Biochemist: Our target is a thioredoxin family protein from a Dependentiae bacterium, possibly one domain of it, and the binder is a nanobody, numbered here straight along its chain.
Target sequence: MNFKTIALTFVLCSTSLLLAHPTYLTSVEKYNSLFNSSKPMITMYTSPSCGPCMQMKPDFYKASNTHTDISFCLVEINKPEMKDLTQRLQIQSIPTIILSCDGKIIARTRGRLTKRELEQEITQFKDALAQRSKKSQETTKKLVPSADKNVKKAPVVRK
Starting nanobody sequence: QVQLQESGGGLVQAGGSLRLSCAASGRTSSIGIVGWFRQAPGKEREFVATVRLNDDITVYADFVKGRFTLSRDNAKNMVYLQMNSLKPEDTAVYYCGADEENELPFLPRGYDYWGQGTQVTVSS

The two are predicted to dock like this:
């Protein structure tokens, strides 16, 4: 009889079921890890004192349970440890939603989204990613595999 | 300081085609994104298509289903919307919008500049 086999099976199942909630990001290092990963990411910039943000949060949480193929994250702009990030991204109003994948910002929307608008944003984001992925696969098929690494930059300056 | 002017609207039978144009003037070098929206009477202005000019990432609304194609001529500061297989439900005023950022906005409020619109009417 092998206890290790049973425990491993339960851990894998439990881990999958427990990862459906938004993650509050409290370090730029954690943000960068997710931002540069291949899993699509949606980040809501918020604060505890933002009424429109609080109105939007229930829909954001519900969407995170529906769209498990996307990392849903929250950043509180009032936290000093996130100040460098929010300044570089030029977060000038909240709520703000940024949609990103593979170290690139794809879309940004400012202001409160209704439930319908949030679901439309996510749908358009997934469509953009699907089109980009097809182009990337076609390019890779034509090129000999090499040490060619993409430099992922999303410098956005808004004055 | 950016001005947009749409053209190319008109009356067409169902199944027909139209090509809309968006001409940009003024400080056009600051434009990073151009989008098309439409508004039918009594409805909200809705997303049709958008393009990010620095890398040509282009996104279409679901109802387009391959019928519309965005293209552009950078030398003339023109963006085009080729509209094929038109249906009566495509009847609307079509607007082009522009934004100076490089991050796609899918809602009207994400665009800083707008044209006056061009009417498209598709008869059955």
């Amino acid at each position: 009889m092998n206890f290790k086999t049973i425990a491993l099976t339960f851990v894998l199942c439990s881990t999958s079921l427990l990862l459906a909630h938004p993650t509050y990001l409290t370090s730029v290092e954690k943000y960068n890890s997710l931002f540069n990963s291949s899993k699509p990411m949606i980040t809501m910039y918020t604060s505890p004192s933002c009424g429109p943000c609080m109105q939007m949060k229930p829909d954001f949480y519900k969407a995170s349970n529906t769209h498990t193929d996307i990392s849903f994250c929250l950043v509180e702009i009032n936290k000093p440890e996130m100040k460098d990030l929010t300044q570089r991204l030029q977060i000038q109003s909240i709520p703000t939603i940024i949609l990103s994948c593979d170290g690139k910002i794809i879309a940004r929307t400012r202001g409160r989204l209704t439930k319908r608008e949030l679901e439309q944003e996510i749908t358009q984001f997934k469509d953009a990613l699907a089109q980009r992925s097809k182009k990337s696969q076609e390019t890779t098929k034509k090129l000999v595999p090499s040490a060619d690494k993409n430099v992922k930059k999303a410098p956005v300056v808004r004055k | 300081q950016v001005q947009l002017q749409e053209s190319g609207g008109g009356l067409v039978q169902a199944g027909g085609s139209l090509r809309l144009s968006c001409a940009a003037s003024g400080r056009t070098s600051s434009i990073g994104i151009v989008g098309w929206f439409r508004q039918a009477p009594g409805k909200e202005r809705e997303f049709v298509a958008t393009v990010r000019l620095n890398d040509d990432i282009t996104v279409y609304a679901d109802f387009v289903k391959g019928r519309f194609t965005l293209s552009r001529d950078n030398a003339k500061n023109m963006v085009y919307l080729q509209m094929n297989s038109l249906k009566p439900e495509d009847t609307a005023v079509y607007y082009c919008g522009a934004d100076e950022e490089n991050e796609l906005p899918f809602l009207p409020r994400g665009y800083d500049y707008w044209g006056q619109g061009t009417q498209v009417t598709v008869s059955s």
Where does the binder sit?

Structural biologist: On a strand and the helices beside it. The target's strand runs from K104 to R110, continues into a loop at G111 to L113, and lies next to helical residues between E117 and K135. The binder's CDR3 does most of the work. Its L104 pairs backbone to backbone with target I106 and R108, E103 forms a salt bridge with R108, and F106 rests on A107, E121 and Q124. CDR2 reaches the helix through I57 and V59. All of this is modelled: the structures, and every verdict on whether a swap helps or hurts binding, come from computation, not from the bench.

Biochemist: Start in CDR2, with R52K. What is its impact on binding strength?

Structural biologist: Predicted binding strength falls sharply, so the reference keeps R52. In the reference, the R52 side chain hydrogen-bonds to the backbone of target I105. With K52, the model finds no dependable placement for the binder, so there are no new contacts to read. Both side chains are positively charged, so charge alone probably isn't the reason, and the contacts leave the size of the drop unexplained.

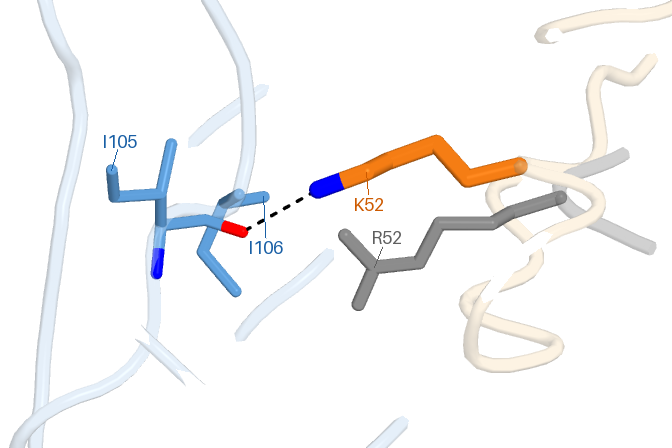
Close-up of R52K, with the old side chain in gray, the new one in orange and target residues I105 and I106 in blue. Throughout, dashed lines are the polar contacts of just the one model drawn; the discussion ignores those that don't recur across predictions.

Biochemist: Now the middle of CDR3. Does the binder bind the target better with L104Y?

Structural biologist: Yes, better, by prediction, and Y104 enters the reference. L104 touches A107 while its backbone pairs with I106 and R108. Y104 keeps that pairing and also lies against I106 and A128. The larger aromatic side chain probably covers more of this nonpolar patch. The modelled pose shifts too: R52 loses its bond to I105 and ends up near R132, another positive charge, while V59 gains contact with D127.

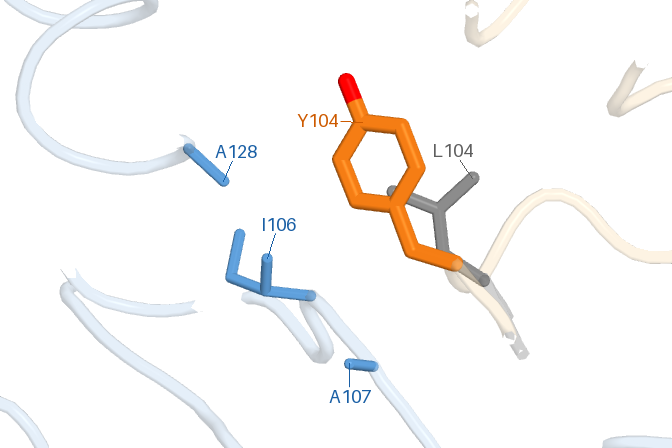
Close-up of L104Y, showing target residues I106, A107 and A128.

Biochemist: Same position, then. What happens to binding when the binder carries Y104R?

Structural biologist: Binding probably deteriorates, and by a wide margin, so Y104 stays. Y104 lies on I106, A107 and A128, and the model can't settle on a pose once R104 replaces it. A likely reason is that a charged side chain is a poor match for three nonpolar neighbors.

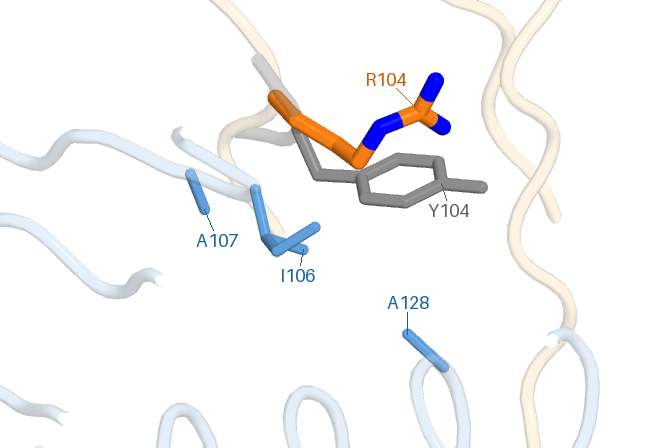
Close-up of Y104R, showing target residues I106, A107 and A128.

Biochemist: Next, a pair in CDR3: Y104F with L107R. True or false: this variant binds the target less tightly than the reference does?

Structural biologist: False; it is predicted to bind more tightly, and both swaps are carried forward. F104 keeps every contact Y104 had, including the backbone pairing, so the hydroxyl seems dispensable here. At 107, the leucine touches only E117. R107 reaches T109, E117 and E121, and forms a salt bridge with E117. Placing a positive charge beside acidic residues probably helps, but the two swaps came together, so neither can claim the gain.

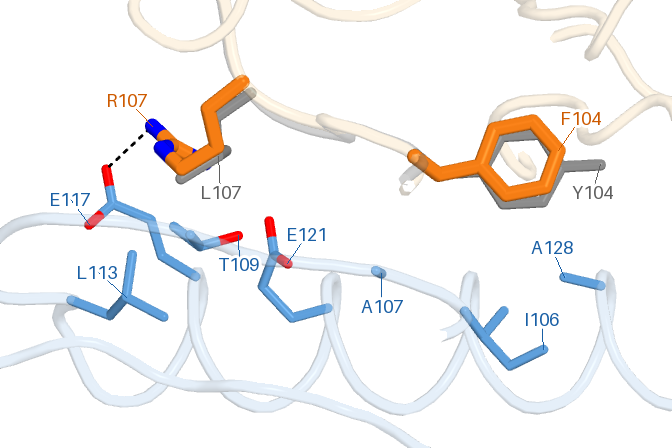
Close-up of Y104F and L107R, showing target residues I106, A107, T109, L113, E117, E121 and A128.

Biochemist: E103 pairs with the target's R108. Evaluate E103D: better binder, worse binder, or equivalent?

Structural biologist: Worse binder, according to the prediction, so E103 remains. Yet the contacts look healthy. D103 keeps the salt bridge with R108 and the contact with I105 and A107, and it also lies against R108. Elsewhere, the backbone of Y60 gains a hydrogen bond to D127. Aspartate carries the same charge on a shorter side chain, but nothing in the contact list accounts for the loss.

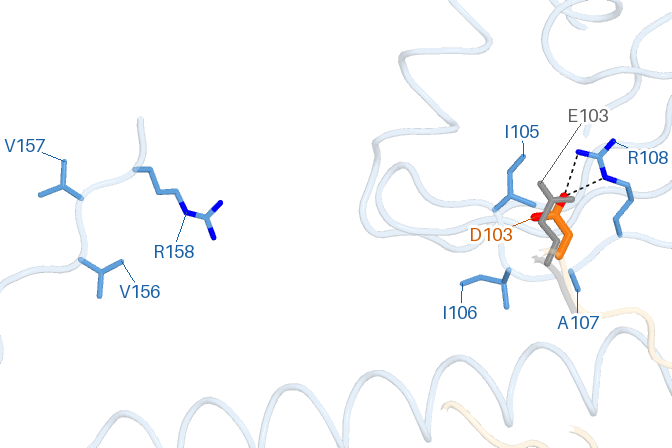
Close-up of E103D on the reference carrying F104 and R107, showing target residues including I105, I106, A107 and R108.

Biochemist: Suppose E103D is joined by G110N, at the far end of CDR3. Should I prioritize that pair when choosing which binders to make?

Structural biologist: No, deprioritize it; predicted binding falls steeply, and neither swap is kept. D103 again holds its salt bridge with R108. G110 has no steady contact, whereas N110 touches T109 and its side chain hydrogen-bonds to the backbone of R110. E103D on its own is already predicted to hurt, so it may contribute, but the contacts don't show why the pair does so badly.

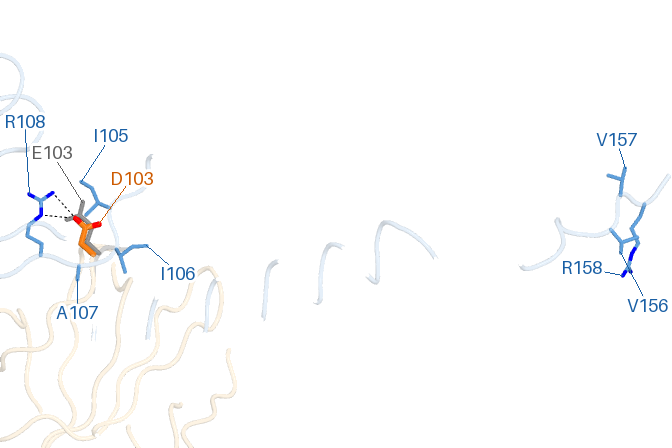
Close-up of E103D in the design that also carries G110N, showing target residues including I105, I106, A107 and R108.

Biochemist: Here is a broader set: I33V in CDR1, R52E in CDR2, and P105L and G110N in CDR3. What is the impact on binding strength?

Structural biologist: Predicted binding strength increases, and all four swaps join the reference. V33, like I33, has no steady contact. R52 was only grazing I105 and I106, and E52 touches nothing steadily. L105 settles against R108, which P105 hardly met. N110 contacts T109 and bonds through its side chain to the backbone of R110. The pose also shifts, bringing D55 into salt bridges with K104 and R132, and D56 into one with K135, while I57 leaves K135. Those new pairings of opposite charge probably help, but the gain can't be assigned to any one swap.

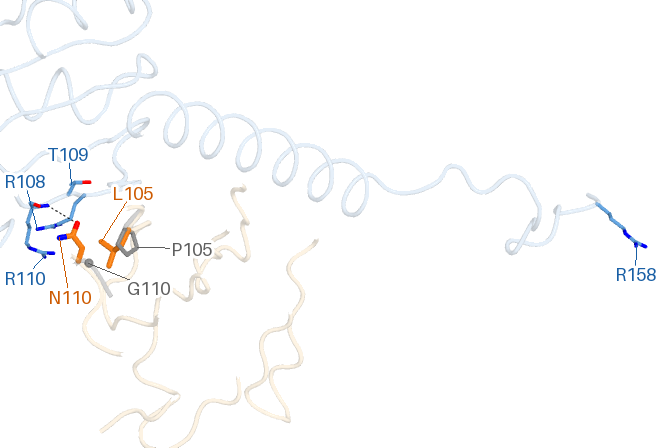
Close-up of P105L and G110N, showing target residues R108, T109, R110 and R158.

Biochemist: Does the binder do better with L53F in CDR2 plus D99G in CDR3?

Structural biologist: No, about the same, by prediction, so the reference is unchanged. Neither position has a steady target contact before or after, which probably explains the small effect. There is some reshuffling elsewhere: R107 gains contact with E121, E101 loses its salt bridge with R108, and D62 comes near D127, a like charge.

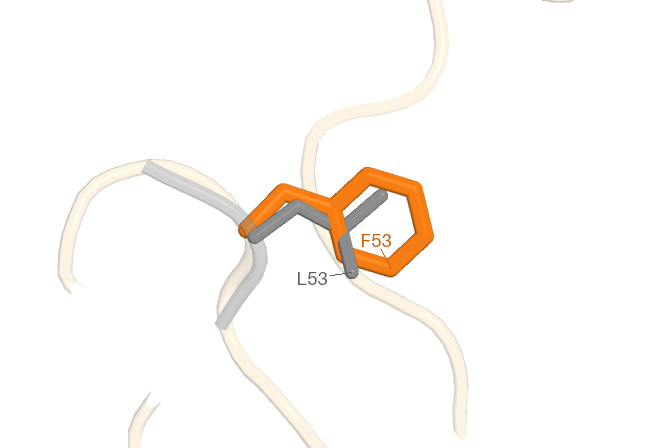
Close-up of L53F, where no target residue lies close enough to be drawn.

Biochemist: What happens to binding when four swaps go in together: D55F and T58S in CDR2, E103G and R109I in CDR3?

Structural biologist: Binding probably stays level, and none of the four is adopted. F55 gives up the salt bridges with K104 and R132, but lies on R132 and makes a backbone hydrogen bond to K135. S58 grazes Q131 just as T58 did. G103 loses the salt bridge with R108 and barely meets I105 and I106. R109's side chain bonds to the backbone of R110, G111 and R112; I109 keeps only a bond from its own backbone to R110. Meanwhile R107 gains hydrogen bonds to T109 and to the backbone of R110, and E101 moves against R108. These gains may offset the losses, though the individual effects stay hidden.

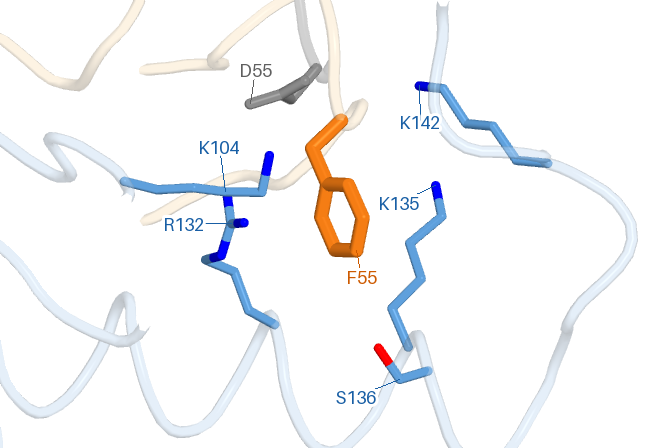
Close-up of D55F, showing target residues including K104, R132 and K135.

Biochemist: Back to CDR3, with F106Y and N110F. True or false: this variant binds less tightly than the reference?

Structural biologist: True, it is predicted to bind far less tightly, so F106 and N110 stay. In the reference, F106 rests on A107, E121 and Q124, while N110 touches T109 and bonds to the backbone of R110. The variant has no pose firm enough to interpret. Phenylalanine at 110 can't replace the asparagine's side-chain hydrogen bond, which may matter, but this pair doesn't say which swap does the damage.

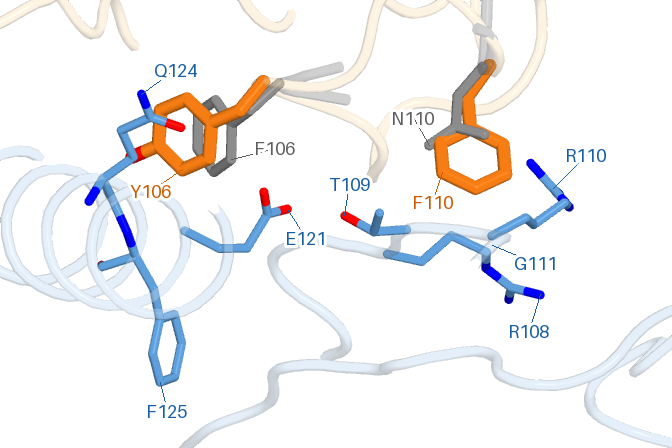
Close-up of F106Y and N110F, with the variant laid onto the earlier design's pose, showing target residues including T109, R110, E121 and Q124.

Biochemist: Evaluate D55K in CDR2 with E101Q, F104V and R107Y in CDR3: better, worse, or equivalent?

Structural biologist: Much the worse binder, by prediction, and nothing is carried forward. The reference has D55 paired with K104 and R132, E101 with R108, and R107 with E121, plus F104 on its nonpolar patch. No trustworthy placement emerges for the variant. Three of the swaps remove a charge that has an opposite partner, and D55K even reverses it, which probably hurts. The share owed to each swap is unknown.

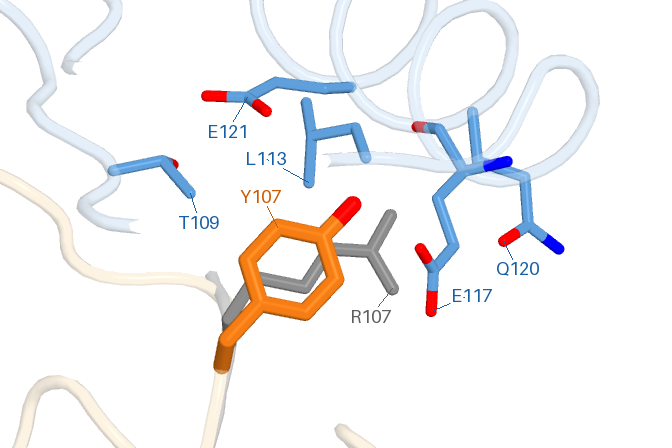
Close-up of R107Y, showing target residues T109, L113, E117, Q120 and E121.

Biochemist: Another CDR3 set: E101Y, E103Q, F106T and R109W. Should I prioritize it?

Structural biologist: No, deprioritize it; predicted binding drops heavily, and the reference stands. Y101 lies on R108 but has no salt bridge. Q103 keeps a hydrogen bond to R108, again without the salt bridge. T106 bonds to E121 but loses the contact with A107 and Q124. W109 still bonds to the backbone of R110, but no longer to G111 or R112. F47 and V59 also lose helix contacts, while I57 gains A128. Losing two acids that face R108 is a plausible cause, though the four swaps can't be separated.

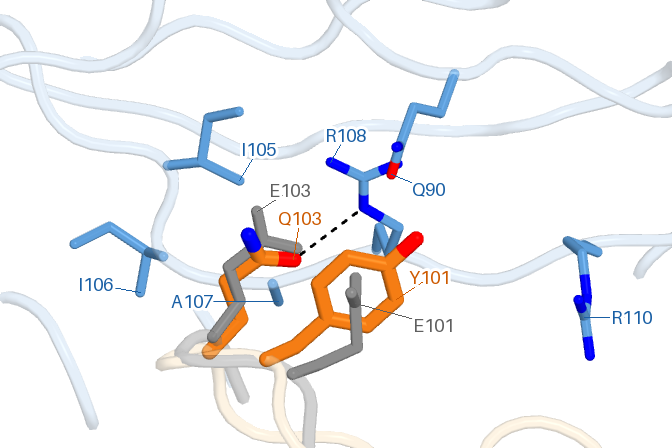
Close-up of E101Y and E103Q, showing target residues including I105, I106, A107 and R108.

Biochemist: The reference has changed since E103D was tried alone. What is its impact on binding strength now?

Structural biologist: Predicted binding strength is essentially unaffected, so E103 stays by default. D103 keeps the salt bridge with R108 and the contact with I105, and adds A107. E101 also moves against R108. Keeping the negative charge probably preserves the main interaction. The same swap looked harmful in the earlier reference, so its effect seems to depend on the surrounding sequence.

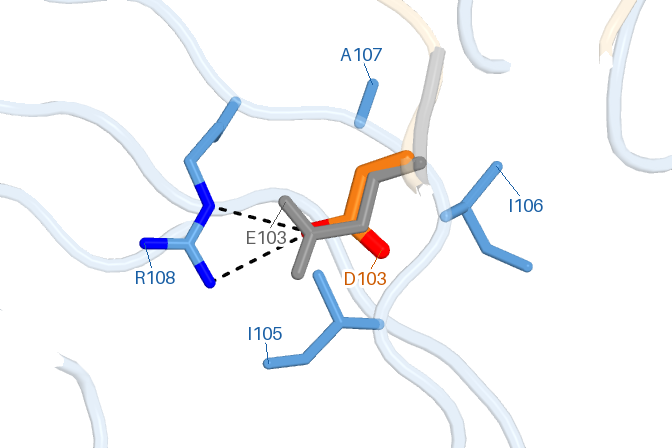
Close-up of E103D on the reference carrying L105 and N110, showing target residues I105, I106, A107 and R108.

Biochemist: Does the binder bind better with F104L, which restores the original residue at that position?

Structural biologist: No, about the same, by prediction, and F104 is retained. L104 keeps the backbone pairing with I106 and R108 and still touches I106 and A107, losing only A128. I57 picks up A128 and K135, while E101 loses its salt bridge with R108. Leucine is also nonpolar, which probably explains why it is tolerated.

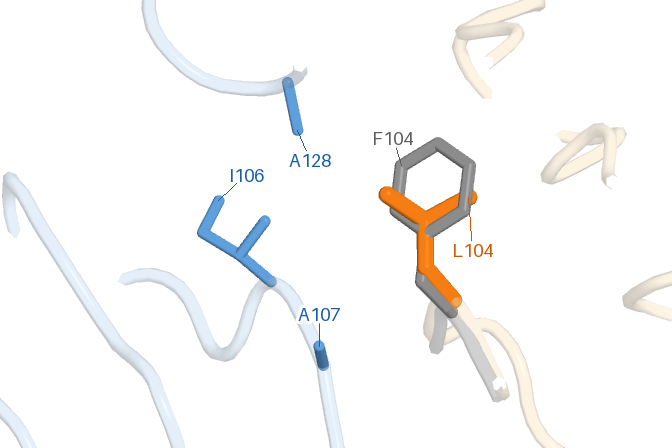
Close-up of F104L, showing target residues I106, A107 and A128.

Biochemist: What happens to binding with I57A in CDR2 and R109Y in CDR3?

Structural biologist: Binding probably deteriorates badly, so both original residues stay. I57 lies on Q131 and R132, but A57 has no steady contact. Y109 only brushes the stretch from T109 to L113, without R109's side-chain bonds to the backbone of R110, G111 and R112. D55 and D56 also lose their salt bridges with R132 and K135. Alanine is probably too small to replace isoleucine's contact, but the blame can't be divided between the two swaps.

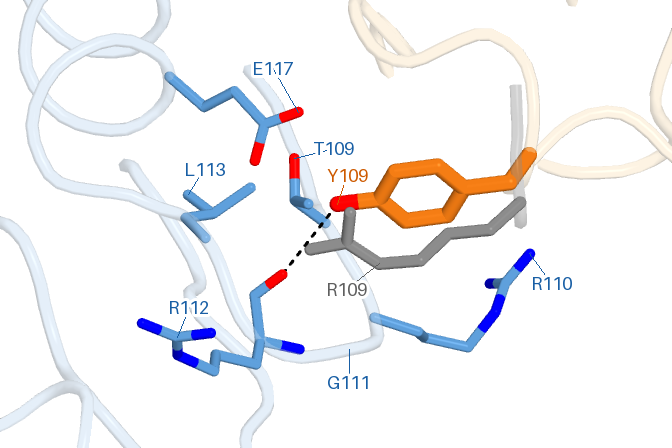
Close-up of R109Y, showing target residues including T109, R110, G111 and R112.

Biochemist: And F106Y by itself: true or false, it binds less tightly than the reference?

Structural biologist: True, it is predicted to bind far less tightly, and F106 stays. Again the model offers no reliable pose. The swap keeps the aromatic ring and adds a hydroxyl, so the extra polar group is probably unwelcome beside A107, E121 and Q124. It also shows that F106Y is enough to spoil the earlier pair with N110F, whatever N110F does.

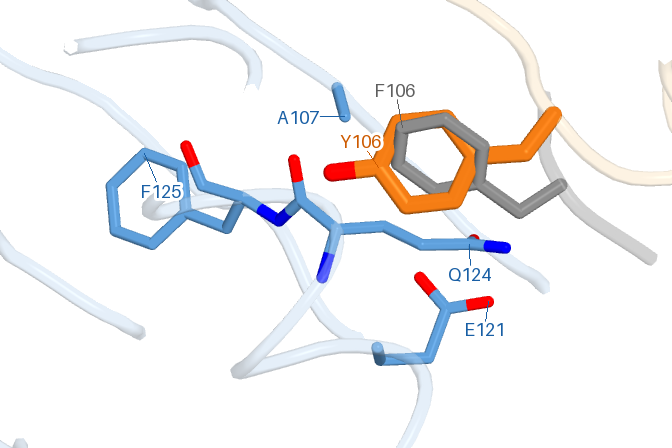
Close-up of F106Y, showing target residues A107, E121, Q124 and F125.

Biochemist: Which design comes out best overall?

Structural biologist: The reference as it now stands, with I33V, R52E, L104F, P105L, L107R and G110N relative to the start. It is predicted to bind far better than the starting nanobody, and its modelled interface is confident.
Best design sequence: QVQLQESGGGLVQAGGSLRLSCAASGRTSSIGVVGWFRQAPGKEREFVATVELNDDITVYADFVKGRFTLSRDNAKNMVYLQMNSLKPEDTAVYYCGADEENEFLFRPRNYDYWGQGTQVTVSS

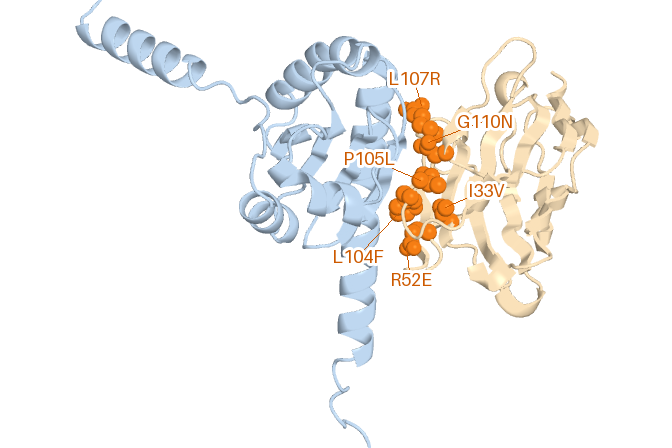
The whole complex, with the target in pale blue, the binder in pale orange, and the side chains that differ from the start as orange spheres.

Biochemist: So what does this target want from a binder?

Structural biologist: The predictions favor a CDR3 that pairs with the target's strand and places a nonpolar side chain at 104, over I106 and A107. Phenylalanine and leucine come out level there in the later reference, while arginine fares very badly. Keep phenylalanine at 106, since even tyrosine is heavily penalized.

Match charges around that core. Arginine at 107 suits the target's E117 and E121, and acids at 101 and 103 suit R108. Aspartate at 103 ranges from harmful to neutral depending on the background, and glycine there is tolerated within one group of swaps, so that salt bridge is useful but not proven essential. In CDR2, D55 and D56 can pair with K104, R132 and K135. Phenylalanine at 55 passes in a group, while lysine appears only in a group that fails.

At the edges, I57 offers a nonpolar contact with the helix, R109 holds the loop's backbone, and N110 adds a polar contact near R110. Their support comes from combined swaps, so hold those lessons loosely. Avoid a charge at 104, any change at 106 without a fresh prediction, and stripping out several charged partners at once. And don't judge by contact lists alone: some designs keep good contacts and are still predicted to bind worse.